Client: How does a small protein grip a site where greasy helix faces lie beside a strand edge, with charges around the rim? My target is a bacterial UspA domain-containing protein, and I have a 74-residue minibinder.

Target sequence: MLNFKNILYSIDLDSKNISSLEKALEFAQFFNCPIHILYVNDIEAGYRHPTDREDAVALRVKEIVPESILENLDIIYAVSKGKTAEEIFRYAQNNNIDLIIVGHKHRGKLYSSLFDSTDVNIIDAASLPVLVIPEK

Starting binder: SLEDALIPFLRARMKKKGYSEEEVKKKEEKYKKLLKAVASGASEEEIEKLIEELEEDDEDDDDDVMYFYFKYNQ

Backbone model:
Amino acid sequence: MLNFKNILYSIDLDSKNISSLEKALEFAQFFNCPIHILYVNDIEAGYRHPTDREDAVALRVKEIVPESILENLDIIYAVSKGKTAEEIFRYAQNNNIDLIIVGHKHRGKLYSSLFDSTDVNIIDAASLPVLVIPEK
Amino acid sequence: SLEDALIPFLRARMKKKGYSEEEVKKKEEKYKKLLKAVASGASEEEIEKLIEELEEDDEDDDDDVMYFYFKYNQ
Repeated sequence: MLNFKNILYSIDLDSKNISSLEKALEFAQFFNCPIHILYVNDIEAGYRHPTDREDAVALRVKEIVPESILENLDIIYAVSKGKTAEEIFRYAQNNNIDLIIVGHKHRGKLYSSLFDSTDVNIIDAASLPVLVIPEK
Repeated sequence: SLEDALIPFLRARMKKKGYSEEEVKKKEEKYKKLLKAVASGASEEEIEKLIEELEEDDEDDDDDVMYFYFKYNQ
């Protein structure tokens, strides 16, 4: 069975839909693997209450995810500032991430709708796998 | 491979949800087809069709569909 050393999930703190986060946490539990929850403070994203504080990210996760899920995981919270895709892959390179997990809002078309053209170029340049979890 | 890692995870999820072994095997085969198509760089149309086939067999909500997006600059 493939063994993951570190998994990365990019979190959206303004989202009320937690289904992709829950699935990412289940994935990390199944593989008994540390999971990094990264919030990218992207000024172009227009977040209502952006943060540079890791403890704010941790607090938000604890508010929305049952403690019974969280207590069985090795979770590393992180924040970076910049363009979302660039910061995701920079973090992944610097932290020995071997899988990136992202949520994606449900649409009729899956492949070309997952990322804008800038994200596709950055993903194409990186050699890391990306697991996409549709959000309903 | 990453497909090989995802299949055991998906199987465990389906069993946890109470799917019968026959239902698990049926969905597992469809997942394998989808994941192989993604890994080989199949067209968006083919991938969408495979996802629709996977969702057609599920009387419950099908929001459990998962797949890999592989970057193919490798």

Consultant: It has to fit nonpolar surfaces while satisfying backbone hydrogen bonds and nearby charges. All structures and binding effects here are model predictions, so experiments might disagree. Residues are the binder's unless I say they are the target's, and each mutant is compared with the baseline, the best design so far.

Client: Is the Y69->Q, K71->P mutant a stronger or weaker binder than the start?

Consultant: Stronger, by prediction, so it becomes the baseline. Q69, on the binder's strand, keeps the backbone bond to target V130 and contact with target F115, gives up target I123, and hydrogen-bonds to target Y111. In the following loop, K71 only grazed the target, whereas P71 rests against target F89 and V130. Proline may also stiffen the loop, but the pose shifts and neither change can take sole credit.

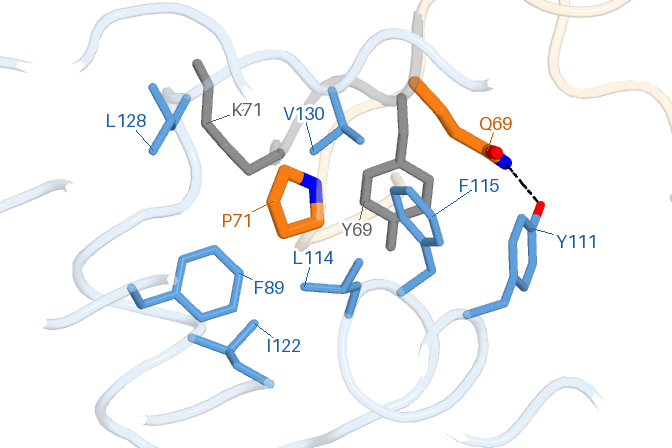
Y69->Q and K71->P near target F89, Y111, F115 and V130, with old side chains gray, new ones orange and target residues blue. Throughout, dashed lines are the polar contacts of just the one model drawn; the description keeps to bonds found in a majority of the models.

Client: E44->L with Y67->L: good idea or bad?

Consultant: Bad; predicted binding drops sharply. L44, in the third helix, gains contact with target Y111. But Y67 lay against target V132 and P134, with a backbone bond to V132, and L67 loses that grip as the pose moves. The strand pairing probably suffers.

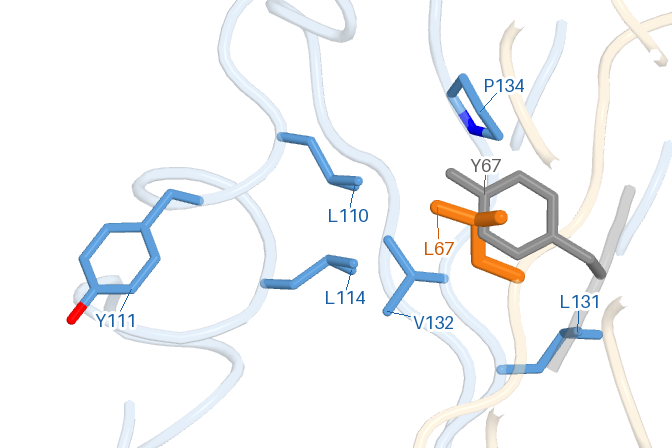
Y67->L beside target L131, V132 and P134.

Client: What happens if I introduce A5->F, P8->L and D60->W?

Consultant: Modelled binding stays put, and so does the baseline. In the first helix, F5 adds target M1 and F4 to alanine's contacts, L8 meets target F30 as proline did, and loop position 60 still has no lasting partner. The extra bulk brings no net gain.

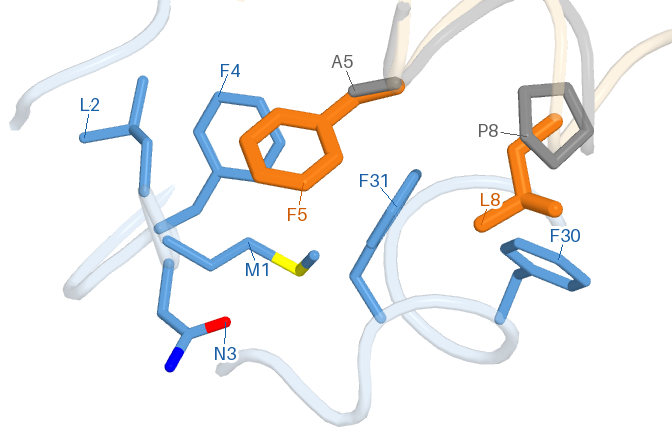
A5->F and P8->L among target M1, L2, F4, F30 and F31.

Client: Should S1->A, F9->I and E59->Q go into affinity maturation?

Consultant: No; they are expected to undermine binding badly. Positions 1 and 59 offer little contact either way. F9 spans target E26, F27 and F30, while I9 no longer reaches E26, and other first-helix contacts slip. A branched side chain may fill this aromatic patch less well than a flat ring.

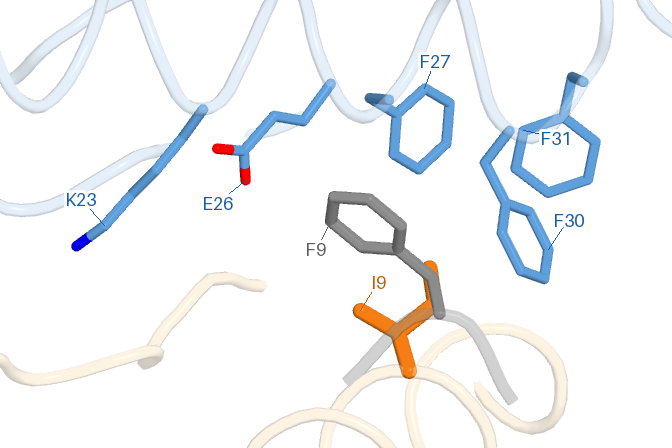
F9->I facing target E26, F27 and F30.

Client: Is L6->Y with E44->T stronger or weaker?

Consultant: Weaker, in the prediction. L6 reaches from the first helix to L131 on the target's strand, while Y6 meets target F27 instead. T44 loses glutamate's faint touch on target Y111. Losing the leucine pairing is a plausible cause.

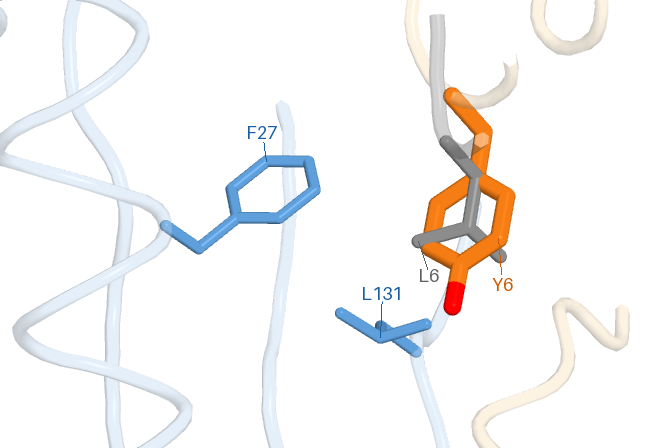
L6->Y near target F27 and L131.

Client: Is E44->M plus Q69->W a good idea?

Consultant: No, computed binding falls. M44 gains contact with target Y111, but W69 loses glutamine's hydrogen bond to it, while keeping target F115 and the backbone bond. The pose shifts, perhaps to accommodate the large ring, and L6 leaves target L131.

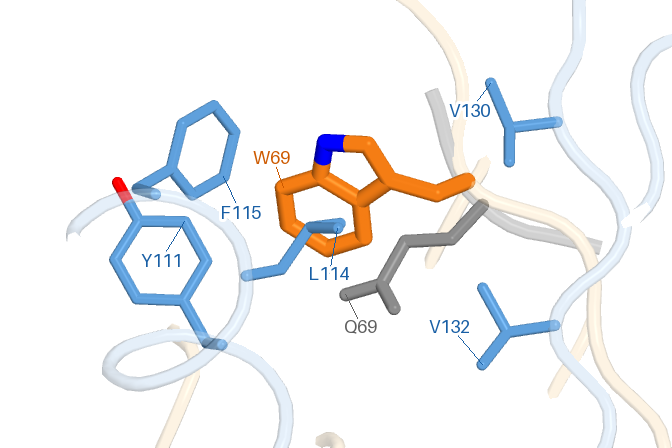
Q69->W near target Y111, F115 and V130.

Client: I'm planning L6->V and R13->E. What happens?

Consultant: Predicted binding decreases greatly. R13, in the first helix, forms a salt bridge with target E26, so E13 probably turns attraction into repulsion. V6 also trades target L131 for F27. In the shifted pose, E55 pairs with target R107, but contacts with target P134 disappear.

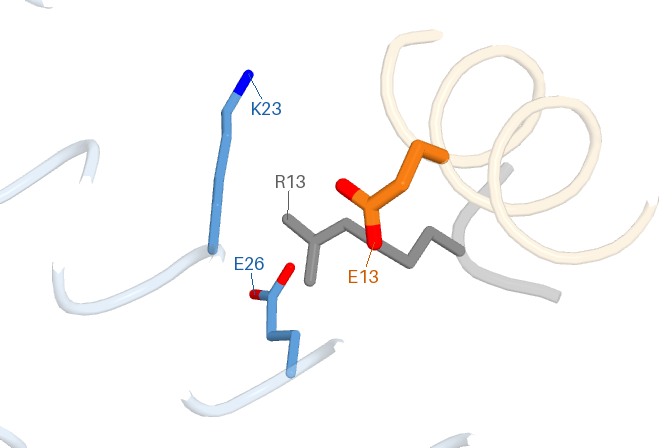
R13->E beside target K23 and E26.

Client: Should A12->V, E44->L and D64->E go forward?

Consultant: No; the model suggests they weaken binding. V12 keeps alanine's contact with target F30, and L44 again reaches target Y111. In the acidic loop, however, the longer E64 loses aspartate's salt bridge to target K23. That may contribute, though crowding at position 12 could too.

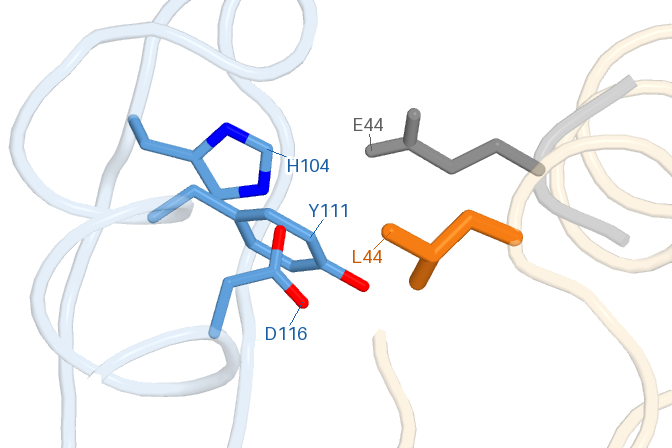
E44->L near target H104, Y111 and D116.

Client: Stronger or weaker with R13->W, K16->H and D64->Y?

Consultant: Predicted to be much weaker. W13 spreads over target E26, F27 and F30, H16 hydrogen-bonds to E26 and touches F30, and Y64 meets target K23, P134 and K136. Yet each gives up a salt bridge, and the shifted pose loses contacts at the first helix's start. The added rings apparently cannot compensate.

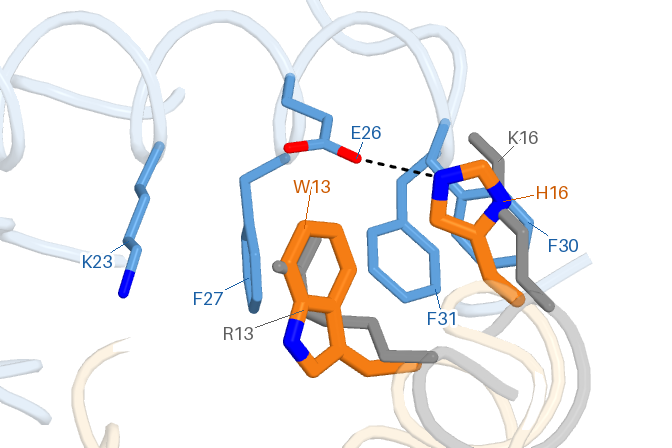
R13->W and K16->H near target E26, F27 and F30, with the old binder laid onto the new pose.

Client: E55->L and F68->K: good or bad?

Consultant: Bad; expected binding drops steeply, and the binder cannot be placed reliably. E55, in the third helix, only brushed target K136, whereas strand residue F68 nestled against target L99 and L131. Burying a charge there is the likelier problem.

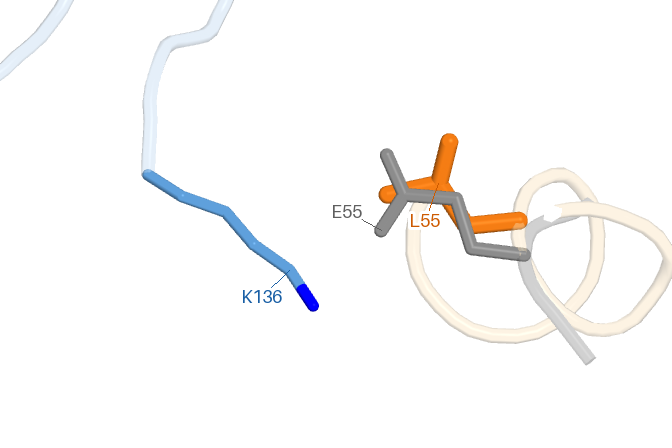
E55->L near target K136, with the mutant laid onto the baseline's pose.

Client: What happens with L2->F, F68->Q and F70->D?

Consultant: A large predicted decrease, with no trustworthy arrangement of the complex. L2 fitted against target L2, F4 and P129, and F70 lay along target S127, L128 and P129. Making both 68 and 70 polar probably removes needed nonpolar cover, although the larger F2 could also interfere.

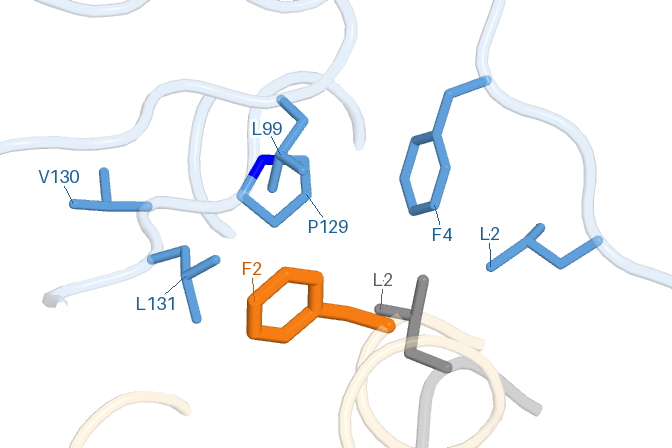
L2->F near target L2, F4 and P129.

Client: Should I include A5->L, M66->Y and P71->V?

Consultant: No; modelled binding suffers heavily. L5 adds target F4, and Y66 keeps methionine's partners, target K23, L131 and I133. V71 loses proline's contacts with target F89 and V130 and merely skims the target's loop. Proline's shape may matter, but the changes cannot be separated.

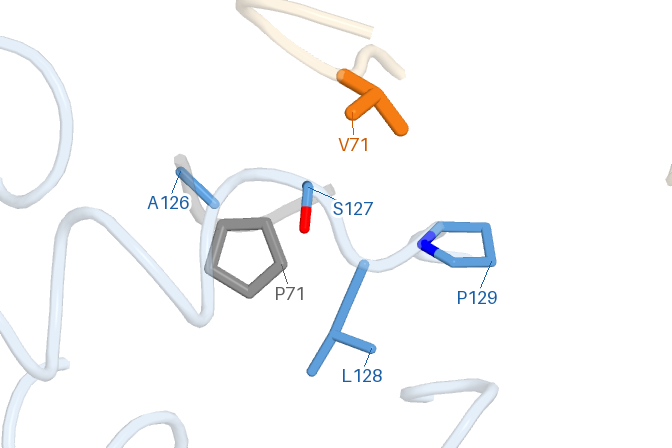
P71->V beside target A126, S127, L128 and P129, with the old binder laid onto the new pose.

Client: Is the F9->L, K16->I, F68->Y mutant stronger or weaker?

Consultant: Far weaker by prediction, and its placement is uncertain. It removes the ring facing target F27 and F30, removes the charge paired with target E26, and adds a hydroxyl where F68 met target leucines. Any of these could contribute.

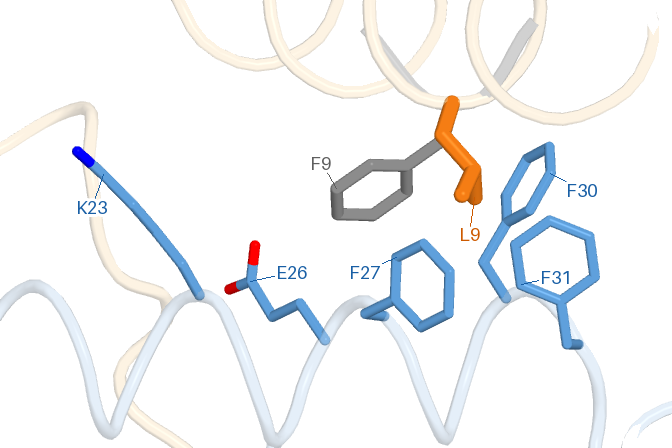
F9->L near target E26, F27 and F30, with the mutant laid onto the baseline's pose.

Client: P8->A with F70->Y: good idea or bad?

Consultant: Good; predicted affinity rises, and this is the new baseline. A8 still touches target F30, and Y70 still lies along target S127, L128 and P129, so contacts don't explain the gain. Alanine may steady the helix by restoring the backbone NH that proline lacks. K16 loses its salt bridge to target E26, so that bridge seems dispensable.

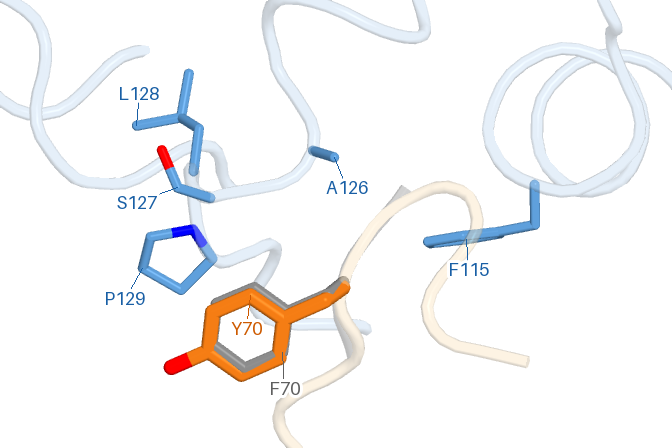
F70->Y along target S127, L128 and P129.

Client: Suppose I introduce Y31->S, E44->D and F68->L?

Consultant: Computed binding increases, and all three join the baseline. Position 31, in the second helix, and position 44 make no steady contact before or after. L68 keeps target L131 but lets go of L99, so a ring appears unnecessary there. Elsewhere, R13 touches target K23 despite their like charges, D60 gains a backbone hydrogen bond to target K136, and D64 loses its bridge to target K23. No single cause stands out.

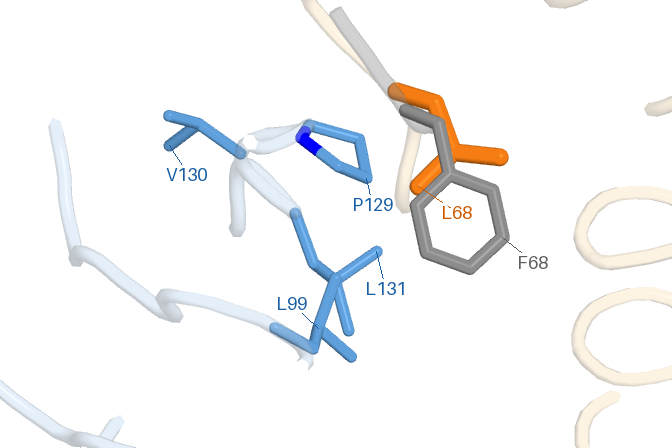
F68->L near target L99 and L131.

Client: Should K16->R and Y72->N go into maturation?

Consultant: They are optional; predicted binding is essentially unaffected, and the baseline stays. R16 bridges to target E26, where K16 had lost contact. In the final loop, N72 swaps tyrosine's contact with target I123 for a backbone hydrogen bond to target D124. Meanwhile D60 and D63 release target K136, so gains and losses may cancel.

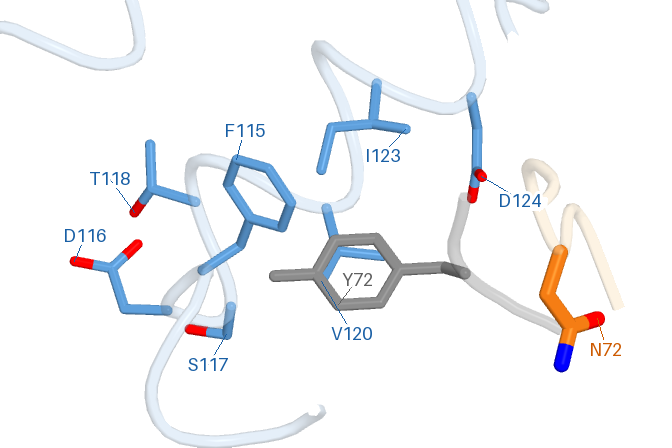
Y72->N near target I123 and D124.

Client: And D63->S with Y72->N, stronger or weaker?

Consultant: Neither; it is expected to bind about equally, so the baseline stands. S63 keeps the backbone hydrogen bond to target K23 but loses salt bridges to target K23 and K136. N72 leaves target I123 and only grazes D124. These peripheral contacts seem to add little, perhaps because water competes for the charges.

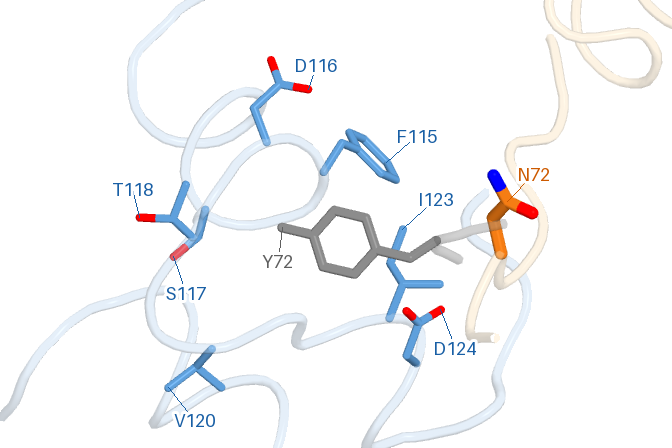
Y72->N near target V120, I123 and D124, in the mutant with D63->S.

Client: Which design is best overall?

Consultant: The one carrying P8->A, Y31->S, E44->D, F68->L, Y69->Q, F70->Y and K71->P. It is predicted to bind far better than the start, with a confidently modelled interface.

Final binder: SLEDALIAFLRARMKKKGYSEEEVKKKEEKSKKLLKAVASGASDEEIEKLIEELEEDDEDDDDDVMYLQYPYNQ

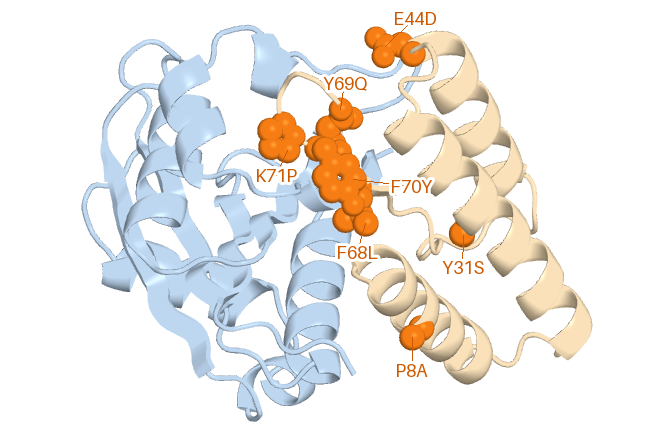
The whole final complex, with the target pale blue, the binder pale orange and side chains that differ from the start as orange spheres.

Client: So what does this target want?

Consultant: Since the changes came in groups, individual preferences are inferences. The predictions favor a nonpolar helix face: leucines at 2 and 6 against target P129 and L131, phenylalanine at 9 against target F27 and F30, and alanines sufficing at 5, 8 and 12. Position 13 suits arginine, paired with target E26.

They also favor a strand bonded through its backbone to target V130 and V132. That means tyrosine at 67 over target P134, leucine or phenylalanine at 68 against target L131, and glutamine at 69 beside target F115, flanked by methionine at 66, an aromatic at 70 and proline at 71. Positions 16, 63 and 72 look more forgiving.

The predictions argue against polar groups at 68, acids at 13 or 70, losing the rings at 9 or 67, and adding bulk merely to touch more of the target.